Scientist: The target is the ribonuclease P protein component from the Terrabacteria group: MLPAQVRPLSSAAAFRLAYREGRRLTGDVAVLYARPNGLPVTRFGISVRRSAGGAVRRNRVRRRVREAIRLEQDRVAGGFDVVLVPRLPAADARFTALREAVRDLLMQAGVVRGAGEGF

The starting minibinder is: QSFFGLSPASDQKEDELFAKAILTVALEDAKAGKISKDELRDKIEEAVDLSDNNPELTAKARKILKSM

Co-folded model of the target and the binder:
């Protein structure tokens, strides 16, 4: 089975449904919202609060979270709309800690292939 | 379009879409009595913050806050 293609979340309705109806998981460095979407693909959105810093800092946090998702993409199952909202500690977290936090949130949300296998 | 090749303009659109979602849900919840006026104010401020001061959202937020 090939990994699911990861697409951007780009619809206002999809953001609203993920926020209102999605499973909300709070980690140390990010909040994750996840909702089944009925599609063969999983879609991601990343939203960074202005309170996280200026534009340069927010763009860096966004890029680091996107890279963490990229490195985990082979584990991502199809069929979910996911929004990640970094918390203030994400700006200063070591990248390996950020990547692990993203992986853990995806696992908790069930947005991973072969949940519970671990190999 | 790949999630991993998104432009800065796409990043701003994501923030605007999520800000609209927060505002819409907060207004509905406040009308239904599910959140307090203080909670609604907090959510409105979060939405404006996420929208990078989008003029339409900021104007809507100010109108709502003044009516509270």
């Amino acid at each position: 089975m090939l990994p699911a293609q990861v697409r951007p979340l780009s619809s206002a309705a999809a953001f609203r449904l993920a926020y209102r109806e999605g499973r909300r998981l709070t980690g140390d460095v990010a909040v994750l919202y996840a909702r089944p979407n009925g599609l063969p693909v999983t879609r991601f959105g990343i939203s960074v609060r202005r309170s996280a810093g200026g534009a340069v800092r927010r763009n860096r946090v966004r890029r680091r979270v996107r890279e963490a998702i990229r490195l985990e993409q082979d584990r991502v199952a199809g069929g979910f709309d996911v929004v990640l909202v970094p918390r203030l500690p994400a700006a200063d977290a070591r990248f390996t800690a950020l990547r692990e936090a993203v992986r853990d949130l995806l696992m908790q949300a069930g947005v991973v292939r072969g949940a519970g296998e671990g190999f | 379009q790949s999630f991993f090749g998104l432009s800065p303009a796409s990043d701003q659109k994501e923030d605007e879409l999520f800000a609209k979602a927060i505002l819409t849900v907060a207004l509905e919840d406040a009308k239904a009595g599910k959140i307090s006026k203080d909670e609604l104010r907090d959510k409105i401020e979060e939405a404006v913050d996420l929208s990078d001061n989008n003029p339409e959202l900021t104007a809507k937020a100010r109108k709502i806050l003044k009516s509270m």

Every structure and binding outcome here comes from computation rather than experiment.

Is changing binder Phe3 to Val, Asp15 to Val and Val25 to Leu an upgrade for binding?

Colleague: No, it's a large predicted downgrade, so the start remains the parent sequence. Phe3, in the opening loop, nestles among target Pro8, Phe44, Ile46 and Ile69. In helix 1, Asp15 pairs with target Arg62, and Val25 rests on target Tyr19. Losing aromatic bulk or a salt bridge could hurt, but the candidate can't be placed reliably on the target, and no single substitution can be blamed.

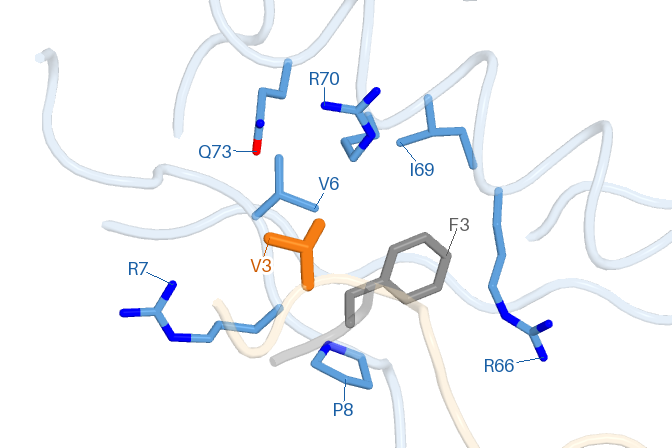
Phe3 to Val, with the old side chain gray, the new one orange, and target residues including Pro8, Arg66 and Ile69 blue. Each close-up shows one of several predicted models, with close polar atoms joined by dashes; the text counts only contacts that most of the models share.

Scientist: How's binding affected by Glu14 to Gln, in helix 1?

Colleague: Very positively, in the prediction, and this becomes the parent sequence. Glutamate only rests against target Phe15. Glutamine keeps that contact, touches Gly45 and hydrogen bonds to the target backbone at Leu9, Phe44 and Ile46. Its amide can donate hydrogen bonds to backbone carbonyls, which a carboxylate cannot, and that probably explains the gain.

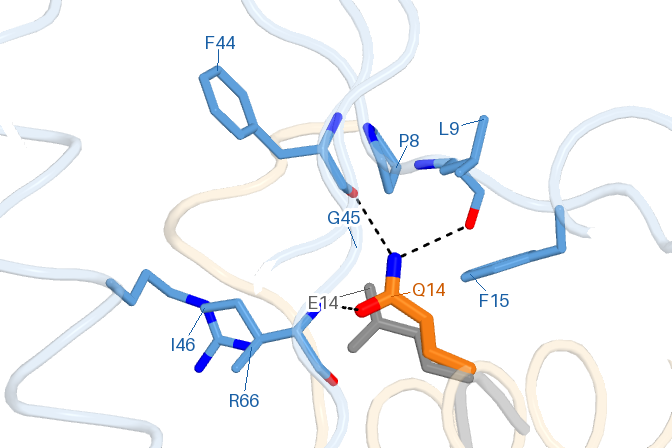
Glu14 to Gln beside target Leu9, Phe15, Phe44 and Ile46.

Scientist: Does combining Ser10 to Glu, Lys31 to Glu and Glu46 to Phe in the binder sacrifice binding strength?

Colleague: No, predicted strength improves, and all three carry forward. Positions 10 and 31, in helix 1, make no lasting target contact before or after. In helix 2, Glu46 only grazes target Arg49, whereas Phe46 lies against Arg49 and Val85. Binder Asp49 also gains contacts with target Arg49, Arg50 and Ser51. Added nonpolar packing is a plausible cause, though this candidate doesn't isolate it.

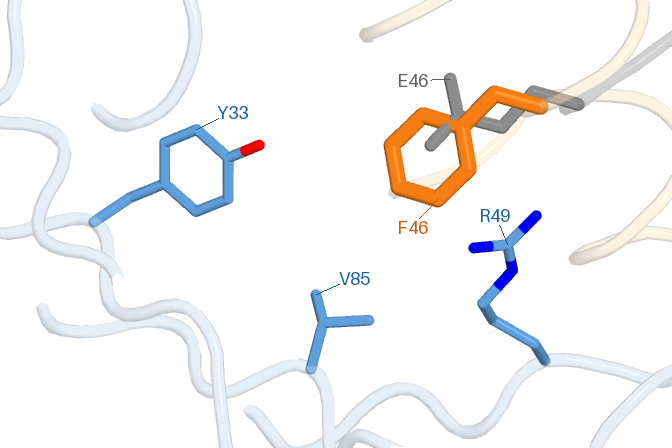
Glu46 to Phe beside target Tyr33, Arg49 and Val85.

Scientist: Is Val25 to Met, in helix 1, likely to be harmful to binding?

Colleague: Yes, it's predicted to be harmful, so valine stays. Methionine keeps valine's contacts with target Tyr19 and Arg20 and adds Arg16. However, binder Phe18 loses target Tyr33, and binder Glu28 loses its salt bridge to target Arg20. The longer side chain may fit awkwardly here.

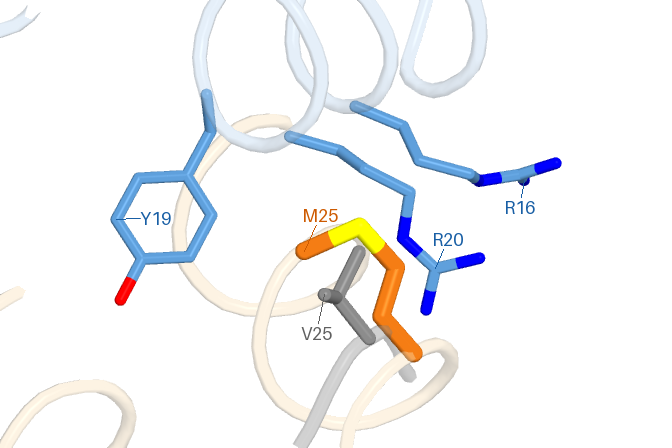
Val25 to Met beside target Arg16, Tyr19 and Arg20.

Scientist: What's the expected binding outcome of Thr24 to Gly, relative to the parent sequence?

Colleague: Likely comparable, and it isn't adopted. This helix 1 threonine leans on target Arg16, which glycine hardly reaches, so that contact seems to contribute little.

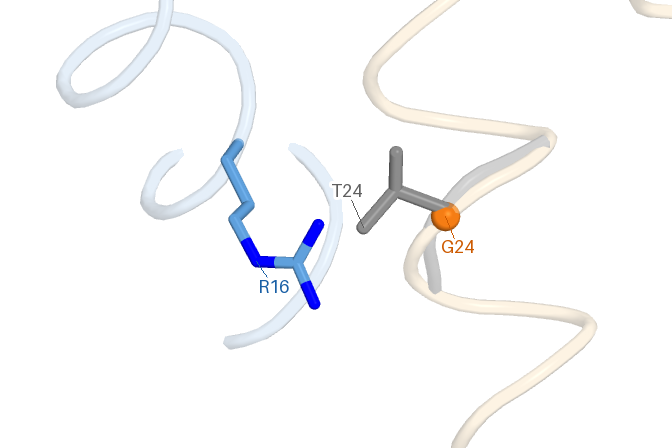
Thr24 to Gly beside target Arg16.

Scientist: What's the predicted binding consequence of Gln1 to Thr, Phe4 to Asp and Asp52 to Tyr together?

Colleague: None. All three sit in loops. Thr1 loses a faint touch on target Arg7 and Pro8, and Asp4 gives up phenylalanine's packing on target Val6, Arg66, Ile69, Arg70 and Gln73. Tyr52 trades a salt bridge with target Arg50 for packing on Arg58 and hydrogen bonds to the target's Arg62 and Val48 backbone. Losses and gains may cancel, or each may be small. The parent sequence stays.

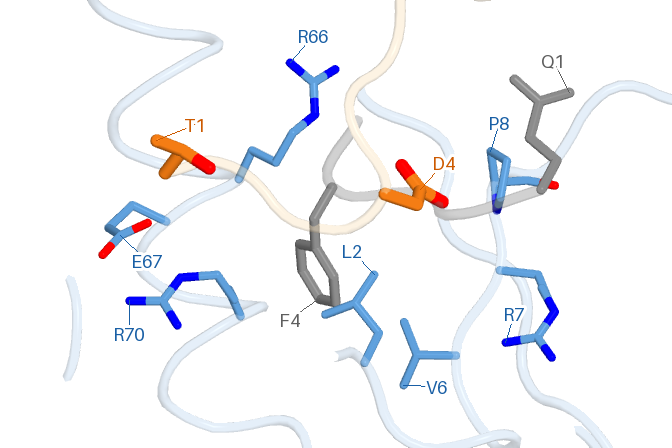
Phe4 to Asp and Gln1 to Thr, with target Val6, Arg7, Pro8, Arg66 and Arg70.

Scientist: Is Asp11 to Glu, in helix 1, an upgrade over the parent sequence?

Colleague: No, it's a predicted sideways move, so aspartate stays. Both acids form salt bridges with target Arg62 and Arg66, suggesting that either length suits this basic patch. Binder Phe3 loses its hold on target Arg66 but gains a backbone hydrogen bond with target Val6.

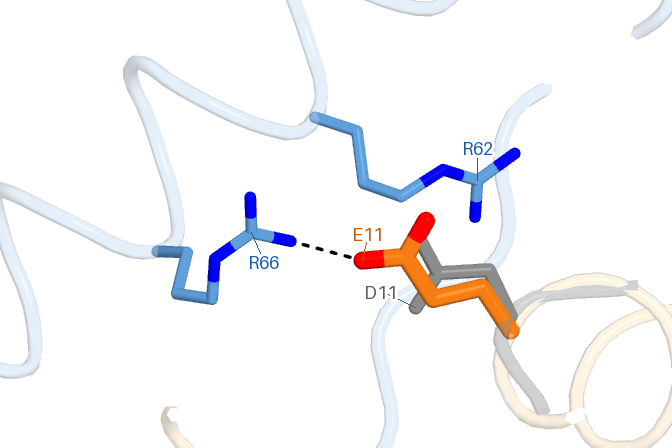
Asp11 to Glu beside target Arg62 and Arg66.

Scientist: How's binding affected by Asp49 to Glu, in helix 2?

Colleague: It isn't, really, according to the prediction, and Asp49 remains. Glutamate loses the salt bridge to target Arg49 and the bond to the target's Ser51 side chain. It keeps hydrogen bonds to the target backbone at Arg50 and Ser51, which may be enough.

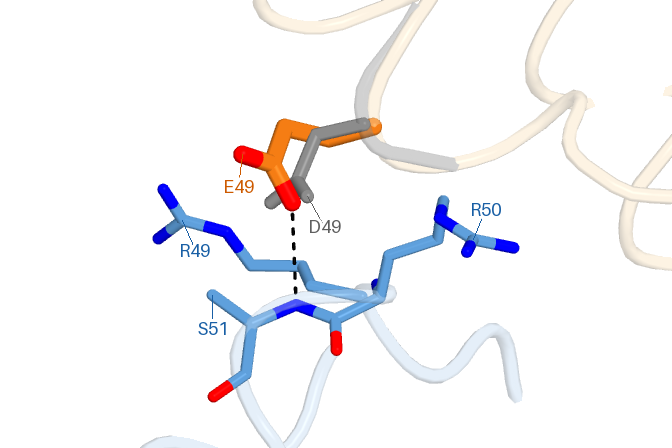
Asp49 to Glu beside target Arg49, Arg50 and Ser51.

Scientist: Does Gln14 to Glu sacrifice binding strength in the current parent sequence?

Colleague: Yes, predicted strength is sacrificed, so glutamine stays. Contact with target Phe15 survives, but the bonds to the target backbone at Leu9, Phe44 and Ile46 vanish. That supports the idea that this site needs a hydrogen bond donor.

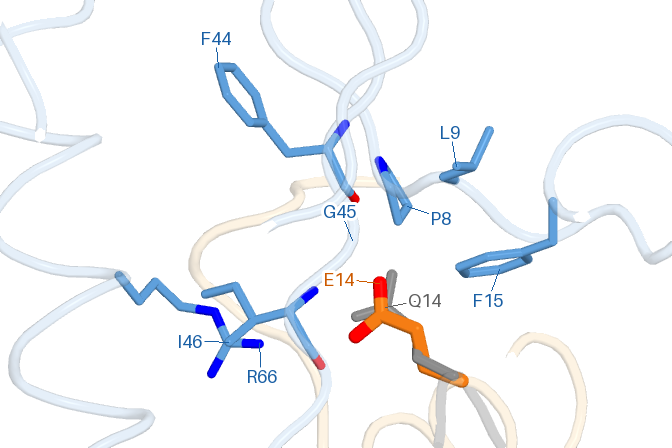
Gln14 to Glu beside target Leu9, Phe15, Phe44 and Ile46.

Scientist: Is Gln14 to Trp likely to be harmful?

Colleague: Yes, binding is expected to weaken, and it's set aside. Tryptophan still bonds to the backbone of target Leu9 and adds packing on Gly45, Ile46 and Arg62, but loses the bonds to Phe44 and Ile46. Binder Asp11 also loses its salt bridge with target Arg62. Extra bulk apparently can't replace the amide's hydrogen bond network.

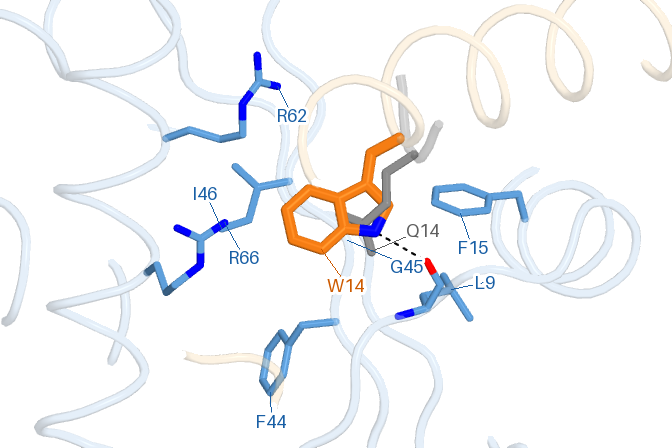
Gln14 to Trp beside target Leu9, Phe44, Ile46 and Arg62.

Scientist: What binding outcome is expected for Ala21 to Thr, in helix 1?

Colleague: Likely comparable to the parent sequence, which keeps alanine. Alanine sits against target Phe15 and Arg16, while threonine touches Arg16 and Tyr19. There seems to be room for a slightly larger residue.

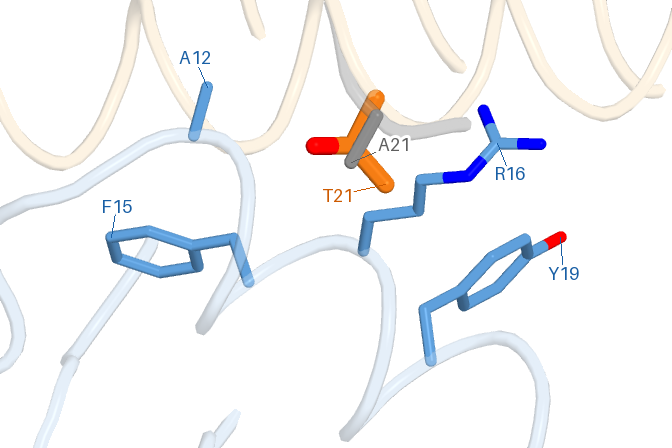
Ala21 to Thr beside target Ala12, Phe15, Arg16 and Tyr19.

Scientist: And the predicted binding consequence of Ala21 to Tyr?

Colleague: Decline. It's a large one, so alanine stays. Tyrosine touches target Ala12 and Arg16 and loses Phe15. Threonine loses Phe15 without penalty, so the likelier problem is a big ring where helix 1 lies close to the target.

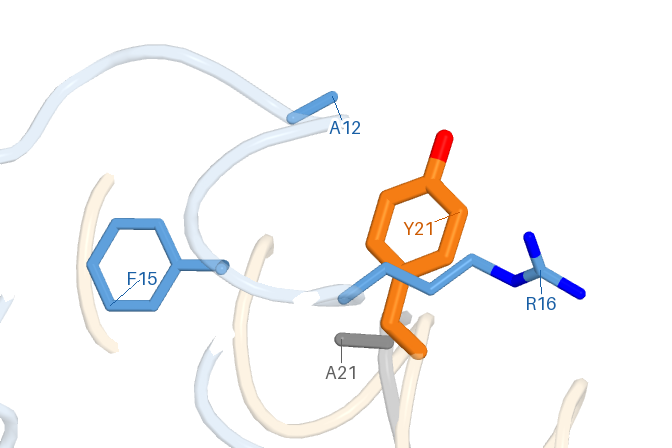
Ala21 to Tyr beside target Ala12, Phe15 and Arg16.

Scientist: Is Val25 to Asp an upgrade for binding?

Colleague: No, it's modelled as a sideways move and isn't kept. Aspartate gives up packing on target Tyr19 but forms salt bridges with Arg16 and Arg20. Binder Phe18 and Glu28 lose the same contacts as with methionine, so those losses alone don't explain methionine's result. Here the new charge pairs may compensate.

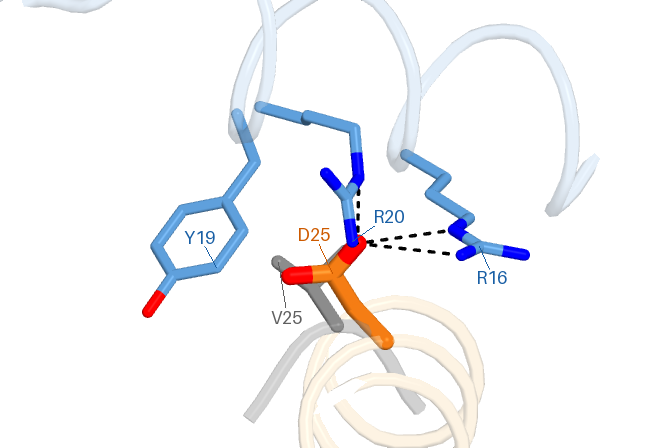
Val25 to Asp beside target Arg16, Tyr19 and Arg20.

Scientist: How's binding affected by Phe3 to Leu, in the opening loop?

Colleague: Hardly at all, as computed, and Phe3 remains. Leucine no longer reaches target Val6 or Ile46 but still meets Arg7, Pro8, Phe44 and Ile69. A fairly large hydrophobic side chain seems sufficient, even without a ring.

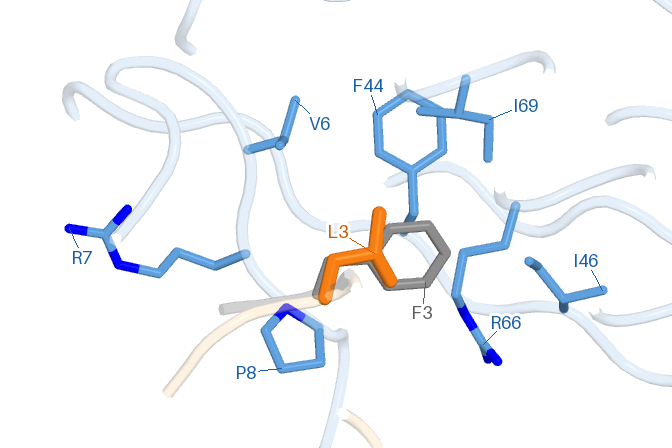
Phe3 to Leu beside target Pro8, Phe44, Ile46 and Ile69.

Scientist: Does Asn53 to Ala, in the loop after helix 2, sacrifice binding strength?

Colleague: No, predicted strength improves, and this becomes the parent sequence. Neither residue holds a contact with the target, so direct interactions don't explain it. New hydrogen bonds appear from the binder backbone at Gln14 and Val48 to target Ser47 and Arg50, respectively, perhaps reflecting a small shift in how the binder sits.

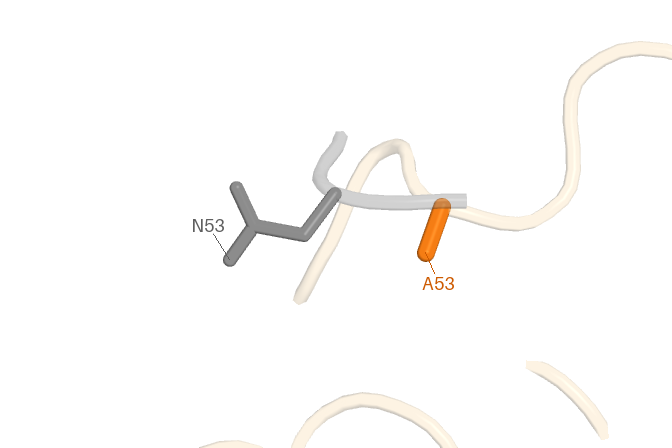
Asn53 to Ala, with the old binder laid onto the new pose and no target residue close enough to draw.

Scientist: Is combining Lys20 to Gly, Thr24 to Glu and Phe46 to Leu likely to be harmful?

Colleague: No, it's predicted to be neutral, and none carries forward. In helix 1, position 20 has no stable target contact either way, and Glu24 only brushes target Arg16, where threonine rests. In helix 2, Leu46 keeps target Arg49 but loses Val85. The ring therefore seems dispensable, at least in this combination.

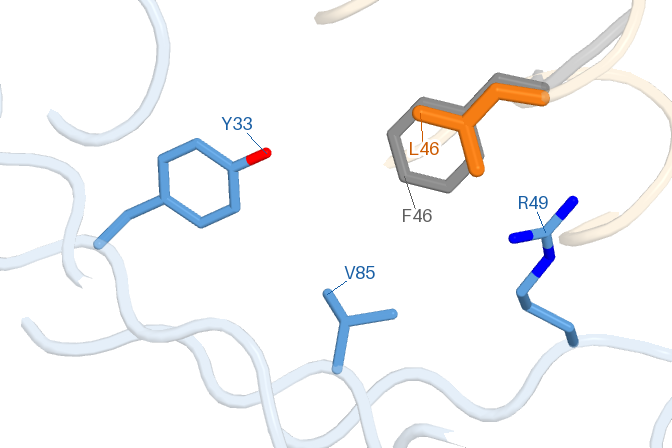
Phe46 to Leu beside target Tyr33, Arg49 and Val85.

Scientist: Which candidate ranks best overall?

Colleague: The one carrying Ser10 to Glu, Glu14 to Gln, Lys31 to Glu, Glu46 to Phe and Asn53 to Ala. It has a confidently modelled interface and is predicted to bind far better than the start: QSFFGLSPAEDQKQDELFAKAILTVALEDAEAGKISKDELRDKIEFAVDLSDANPELTAKARKILKSM

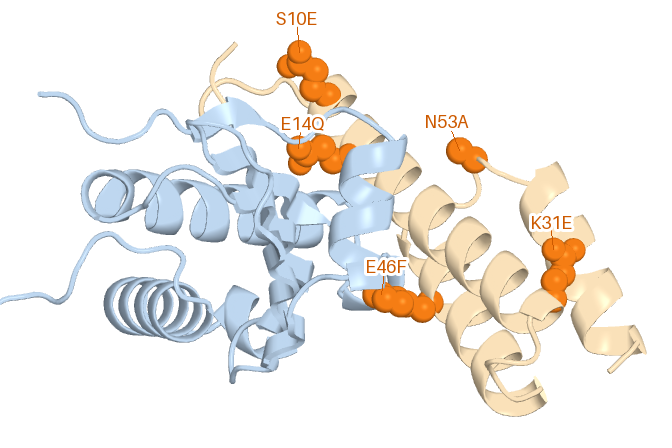
The whole final complex, with the target pale blue, the binder pale orange and side chains that differ from the start as orange spheres.

Scientist: What does this target want from a binder?

Colleague: Most clearly, the predictions favor glutamine at binder position 14, bonding to the target backbone, and a small residue at 21, facing target Phe15 and Arg16. Between them, binder Leu17 and Phe18 cover target Phe15, with Phe18 extending to Tyr19, Tyr33 and Val85, though neither binder position is varied here.

The favored design also puts a sizeable hydrophobic residue at binder position 3, against target Phe44 and Ile69, and another at 46, against target Arg49. Its acids meet the target's arginines: Asp11 pairs with Arg66, Asp15 with Arg62, and Glu28 and Asp29 with Arg20. Either acid at binder position 49 holds the target backbone, and alanine is preferred to asparagine at 53, apparently indirectly.

The predictions disfavor glutamate or tryptophan at binder position 14, tyrosine at 21, methionine at 25, and valines at 3 and 15 combined with leucine at 25. Matching the available space and hydrogen bond partners appears to matter more than touching more of the target.